Mutating a minibinder against 2-C-methyl-D-erythritol 4-phosphate cytidylyltransferase

The target is 2-C-methyl-D-erythritol 4-phosphate cytidylyltransferase from Thermotoga maritima.

Target sequence: MNVAILLAAGKGERMSENVPKQFLEIEGRMLFEYPLSTFLKSEAIDGVVIVTRREWFEVVEKRVFHEKVLGIVEGGDTRSQSVRSALEFLEKFSPSYVLVHDSARPFLRKKHVSEVLRRARETGAATLALKNSDALVRVENDRIEYIPRKGVYRILTPQAFSYEILKKAHENGGEWADDTEPVQKLGVKIALVEGDPLCFKVTFKEDLELARIIAREWERIP

Starting binder, the first reference: GKEEALEGIVKALVDILVKAQDIKDDIEANGGDMSEDDAANDALAERMEDFAFSMFYTIYNEWFQMTEDEFKAQRDNAQALLNQ

Predicted complex (target, then binder):
Amino acid sequence: MNVAILLAAGKGERMSENVPKQFLEIEGRMLFEYPLSTFLKSEAIDGVVIVTRREWFEVVEKRVFHEKVLGIVEGGDTRSQSVRSALEFLEKFSPSYVLVHDSARPFLRKKHVSEVLRRARETGAATLALKNSDALVRVENDRIEYIPRKGVYRILTPQAFSYEILKKAHENGGEWADDTEPVQKLGVKIALVEGDPLCFKVTFKEDLELARIIAREWERIP
Amino acid sequence: GKEEALEGIVKALVDILVKAQDIKDDIEANGGDMSEDDAANDALAERMEDFAFSMFYTIYNEWFQMTEDEFKAQRDNAQALLNQ
Repeated sequence: MNVAILLAAGKGERMSENVPKQFLEIEGRMLFEYPLSTFLKSEAIDGVVIVTRREWFEVVEKRVFHEKVLGIVEGGDTRSQSVRSALEFLEKFSPSYVLVHDSARPFLRKKHVSEVLRRARETGAATLALKNSDALVRVENDRIEYIPRKGVYRILTPQAFSYEILKKAHENGGEWADDTEPVQKLGVKIALVEGDPLCFKVTFKEDLELARIIAREWERIP
Repeated sequence: GKEEALEGIVKALVDILVKAQDIKDDIEANGGDMSEDDAANDALAERMEDFAFSMFYTIYNEWFQMTEDEFKAQRDNAQALLNQ
């Protein structure tokens, strides 16, 4: 049993809108509905859990009527807390693998869902990633350190894990920007699955404008 | 205006992705043995994808700084690739 965890509890701190970005409509659907639709159509996904803030439960319930939707779970103040809430909810389903996806990445394709799950069956963990093509620096104590480009990747979602491995990685709490870091600390090899620039996160208001234009072509994108 | 030009290039880039996928699907339908023609078409499909994704990356990072003429030029480049 493979279950997708769709993270939709973000506050939208980088946008000045009164509505969190995952609930803004583009081309007749809310942003979170785009990756949800991909999960519902994916044969590799047996169930979906949507993690959101309590005040948005009624909105989400009206938009998600499908047998694959196992439930809506209240998220926490942080991404890691939201993931742990979903993991707790899923104990009664005993999934073999879970797939974590950020609802602010609308243009999720079935091939990436299938491939991260396939790779996670090999080693216990896989993440979509994109080779970094930008120059990067680290600023520390007013000093600049240039980071060589070779071997540098941007971590995306979806990320897939053995349920038991991810649950163990979170058992002592902690806060991370993604789930591969705590899993790697258990000694698990993280497989990288190559993504592409359509896997971008809607972070700023400008990204939403681009997403609206791409959404008009979305049903044709392989 | 600029939004219409952006719409135009996005549509052309999606056309490229669709055509590249059609090529890959045709190769797969041939049963797994790659001819010289299959190898050439596979390379073409990869170049088409590389172009489209590179352009999506550029648009995602820079589109507010790009001009209408820049979008039109890249749309024309995309169309030329589709016509190969």

All structures and outcomes here are computed predictions, not measurements.

Problem: The binder's Tyr60, on helix 2, touches target Phe200, Asp207 and Leu210 and hydrogen-bonds to the backbone of Lys201. Is it true that Y60K would leave binding unaffected?

Solution: No, predicted binding rises. Lys60 keeps the three side contacts and trades the hydrogen bond for a salt bridge with target Asp207, so a positive charge probably suits this spot. The candidate becomes the reference.

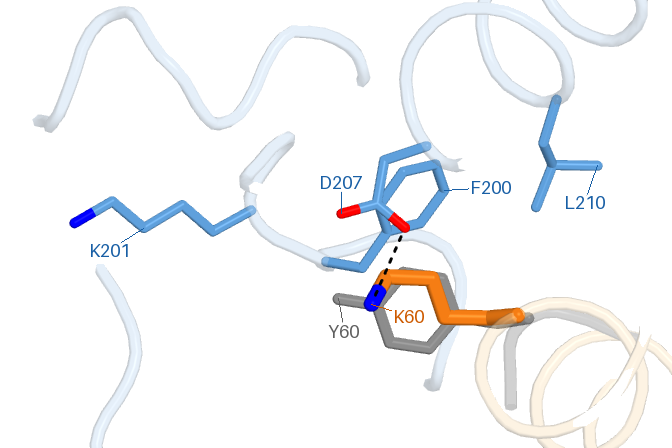
Y60K beside target Phe200, Lys201, Asp207 and Leu210, with the old side chain gray, the new one orange and target residues blue. The close-ups each come from a single predicted structure, whose polar contacts are dashed; the text follows the consensus of the predictions, so the two can differ.

Problem: Binder Phe53, on helix 2, rests against target Asp196, Pro197 and Leu198. Might F53L make this a weaker binder?

Solution: Yes, it is predicted to be weaker, and Phe53 stays. Leucine reaches the same loop residues but probably covers them less fully than a broad aromatic ring. Several contacts elsewhere also shift.

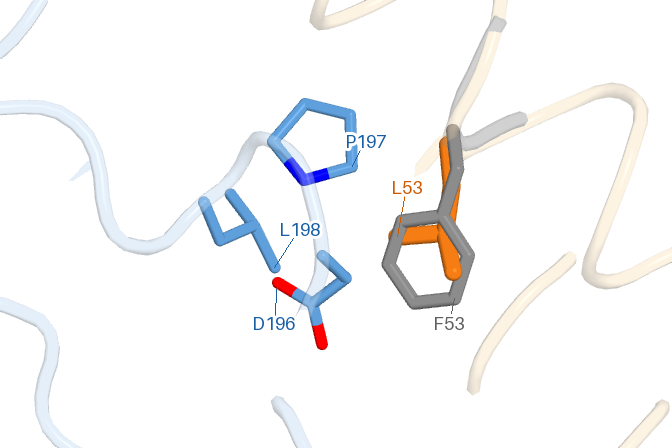
F53L beside target Asp196, Pro197 and Leu198.

Problem: Binder Met48, on helix 2, has no lasting contact with the target. Could M48Q cost the binder some grip?

Solution: Yes, the modelled grip loosens, so Met48 stays. Gln48 is also out of contact, but binder Val18, Lys60 and Trp63 each lose a target neighbor. A polar side chain here may disturb the binder's own packing.

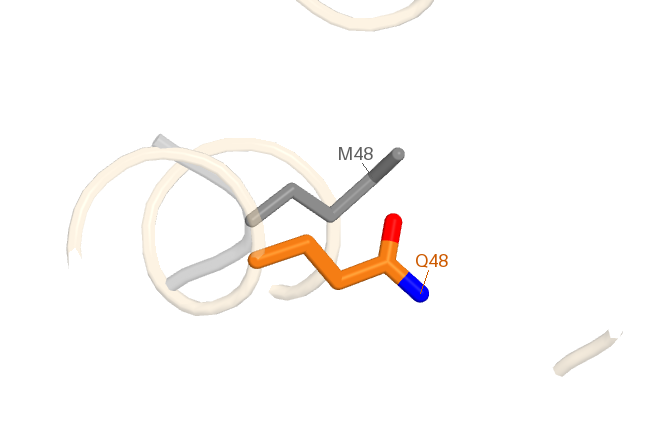
M48Q, with no target residue near enough to draw.

Problem: Binder Val14, on helix 1, meets target Glu217, Arg220 and Ile221. Does V14I compromise recognition?

Solution: No, predicted recognition is about the same, and the reference stands. Isoleucine meets the same residues, and its extra carbon apparently adds little.

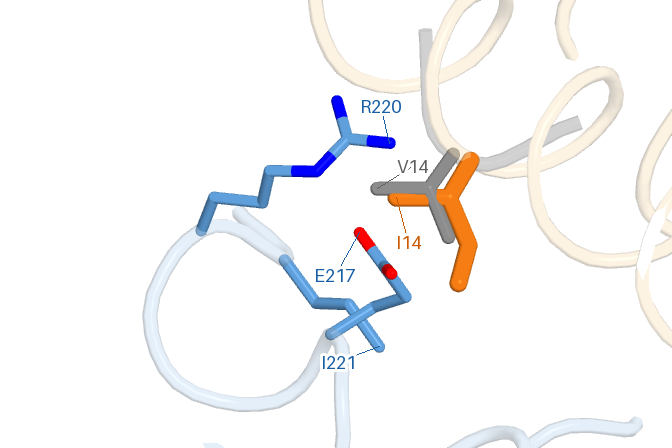
V14I beside target Glu217, Arg220 and Ile221.

Problem: Binder Glu3 lies near the like-charged target Glu209, while binder Glu7 touches target Ile213 and pairs with Arg216. Binder Lys11 meets target Glu217, and binder Phe56 covers target Leu198 and Ile214. Would E3Y, E7I, K11R and F56W together leave binding unaffected?

Solution: No, predicted binding drops sharply, and none is kept. Tyr3 and Ile7 touch target Ile213, Arg11 pairs with target Glu217 but nears the positive Arg216, and Trp56 adds target Pro197. Binder Ile59 loses target Leu210. Repulsion or crowding may contribute, but this candidate cannot single out a mutation.

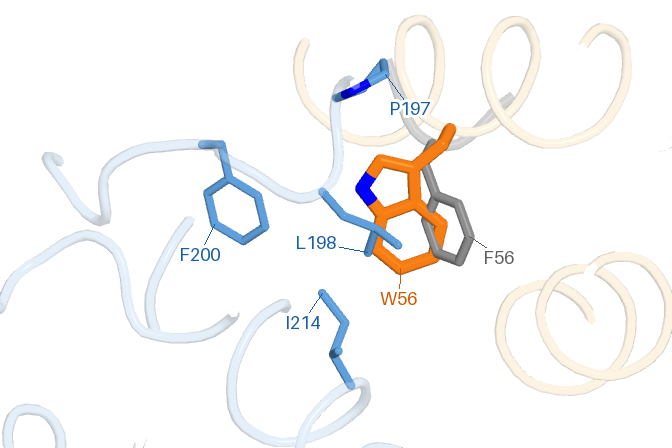
F56W beside target Pro197, Leu198, Phe200 and Ile214.

Problem: Binder Glu7, on helix 1, touches target Ile213 and forms a salt bridge with Arg216. Can you tell me whether E7I alone makes a weaker binder?

Solution: Not weaker, just about equivalent in the prediction, so Glu7 stays. Ile7 keeps the contact with target Ile213, and the salt bridge seems dispensable. The previous drop probably comes from the other mutations or from the combination.

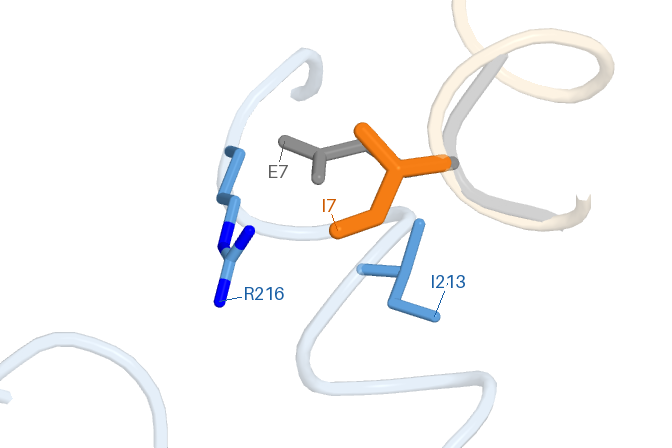
E7I beside target Ile213 and Arg216.

Problem: Binder Ile59, on helix 2, leans on target Leu210. Could I59L loosen the grip?

Solution: No, the predicted grip tightens, and I59L joins the reference. Leu59 still meets target Leu210. Binder Lys60 leaves that residue, while binder Trp63 reaches it and hydrogen-bonds to the backbone of target Glu206. Leucine's different branching may let its neighbors settle better.

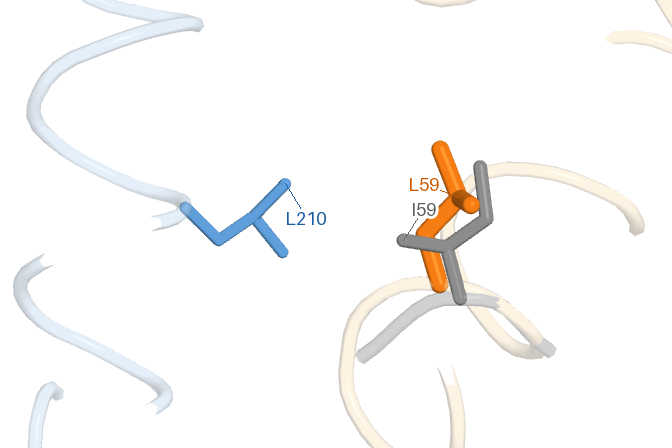
I59L beside target Leu210.

Problem: Binder Asp15 pairs with target Arg220, and binder Phe56 covers target Leu198 and Ile214. Binder Tyr57 touches target Pro197 and hydrogen-bonds to Asp134, while binder Lys60 meets target Phe200 and Asp207. Do D15E, F56V, Y57I and K60R together compromise recognition?

Solution: Yes, computed recognition suffers, and the reference stands. Glu15 and Arg60 preserve the salt bridges, and Arg60 adds a hydrogen bond to the backbone of target Lys201. However, Val56 loses target Ile214 and Ile57 loses the bond to target Asp134. These losses may matter, though neither is isolated here.

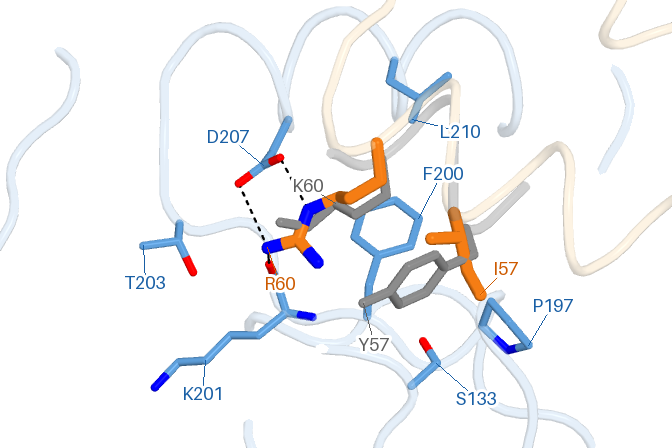
K60R and Y57I beside target Ser133, Pro197, Phe200, Lys201, Thr203, Asp207 and Leu210.

Problem: Binder Leu6, on helix 1, sits against target Ile213. Is it true that L6M would leave binding unchanged?

Solution: Not quite: predicted binding drops slightly, and Leu6 stays. Met6 reaches target Leu210 as well as Ile213, but binder Trp63 loses its contact with the former. The longer chain may compete for that space.

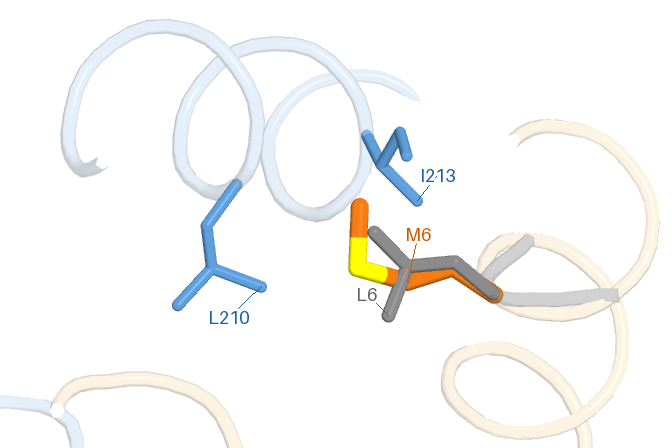
L6M beside target Leu210 and Ile213.

Problem: In the current reference, binder Glu3 only grazes target Ile213 and Arg216. Might E3I make a weaker binder?

Solution: Not weaker, just comparable as modelled, so Glu3 stays. Ile3 merely brushes target Glu209 and Ile213, suggesting that the start of helix 1 is too peripheral to profit from this hydrophobic side chain.

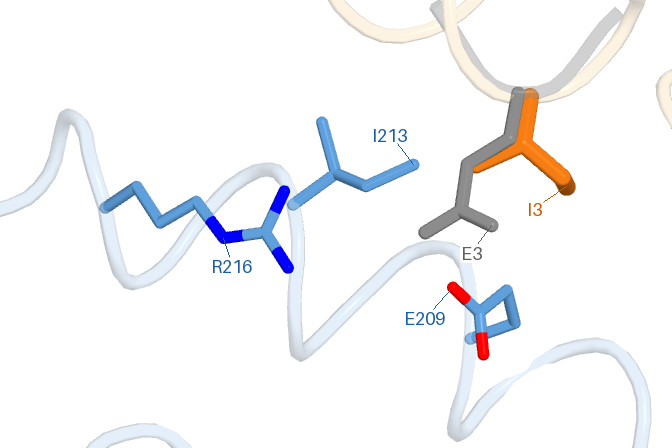
E3I beside target Glu209, Ile213 and Arg216.

Problem: Binder Leu6 contacts target Ile213. Could L6V cost the binder some of its hold?

Solution: Yes, the predicted hold loosens, and Leu6 remains. Val6 still touches target Ile213, but binder Trp63 loses close contact with target Glu206 and Leu210, and binder Val18 with target Arg220. The shorter, beta-branched side chain may change how the helices sit.

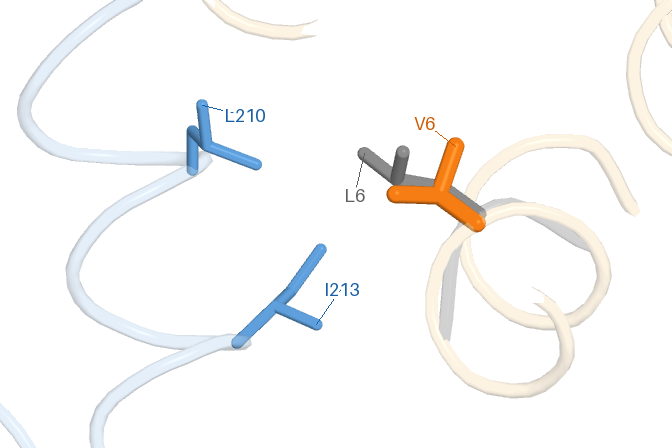
L6V beside target Leu210 and Ile213.

Problem: Binder Tyr57, on helix 2, touches target Pro197 and hydrogen-bonds to Asp134. Does Y57N compromise recognition?

Solution: No, modelled recognition is essentially unaffected, and the reference keeps Tyr57. Asn57 retains target Pro197 without the hydrogen bond, so neither that bond nor the ring appears essential.

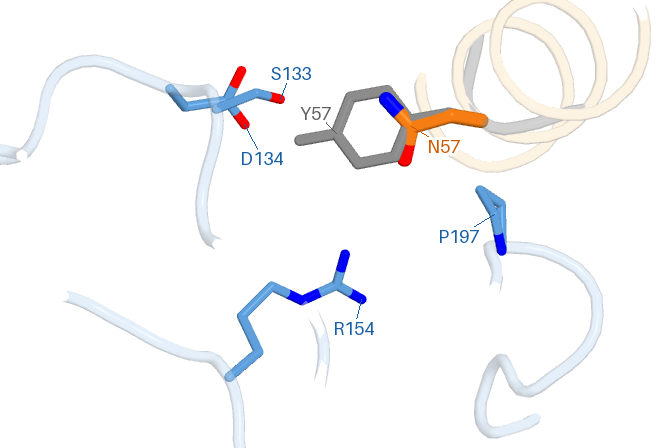
Y57N beside target Ser133, Asp134, Arg154 and Pro197.

Problem: Binder Phe56, on helix 2, spans target Leu198 and Ile214. Would F56G leave binding unaffected?

Solution: No, binding is expected to drop, and Phe56 stays. Gly56 only skims target Pro197, while binder Phe53 and Leu59 lose target Leu198 and Leu210, respectively. Glycine probably leaves a hydrophobic gap and may destabilize the helix.

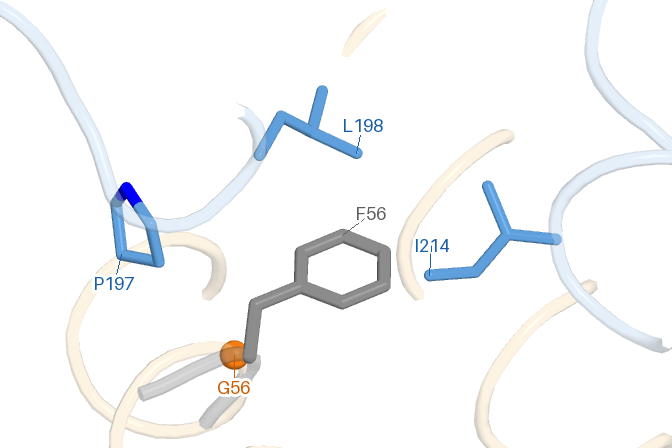
F56G beside target Pro197, Leu198 and Ile214.

Problem: Binder Ile9, Ile16 and Asp26 on helix 1, and Asp76 on helix 3, make no persistent target contact. Can you tell me whether I9L, I16L, D26A and D76A together weaken the binder?

Solution: It is predicted to be slightly stronger, in fact, and all four are kept. The new residues also stay clear of the target, so contacts do not explain the gain. Leucine and alanine favor helices and may steady the fold, but no single mutation can be credited.

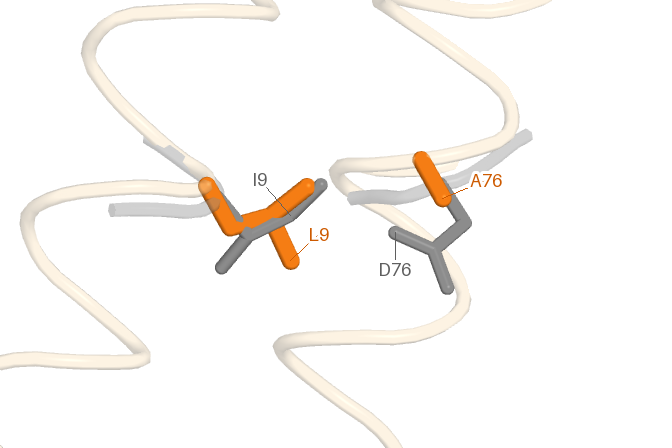
I9L and D76A, with no target residue near enough to draw.

This candidate is the best overall. It carries I9L, I16L, D26A, I59L, Y60K and D76A, has a confidently modelled interface, and ranks far above the start in the predictions.

Final sequence: GKEEALEGLVKALVDLLVKAQDIKDAIEANGGDMSEDDAANDALAERMEDFAFSMFYTLKNEWFQMTEDEFKAQRANAQALLNQ

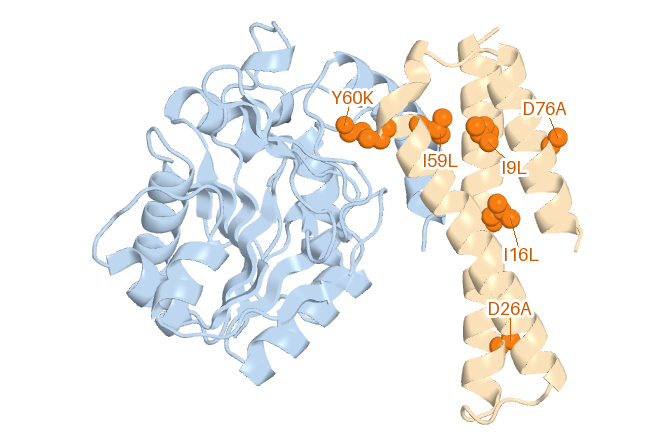
The final complex, with the target pale blue, the binder pale orange and side chains that differ from the start as orange spheres.

The predictions favor a binder that covers the target's Leu198, Leu210, Ile213 and Ile214 with well-fitted hydrophobic side chains. On the binder, that means phenylalanine at 53 and 56 and leucine at 6 and 59, supported by Val10 and Trp63, which are not varied here. They also favor lysine at binder position 60, opposite target Asp207. Binder positions 3, 7, 14 and 57 tolerate the single mutations tried. The predictions argue against shrinking binder residues 6, 53 or 56, lengthening Leu6 to methionine, or replacing Met48 with polar glutamine, even though it lies off the interface.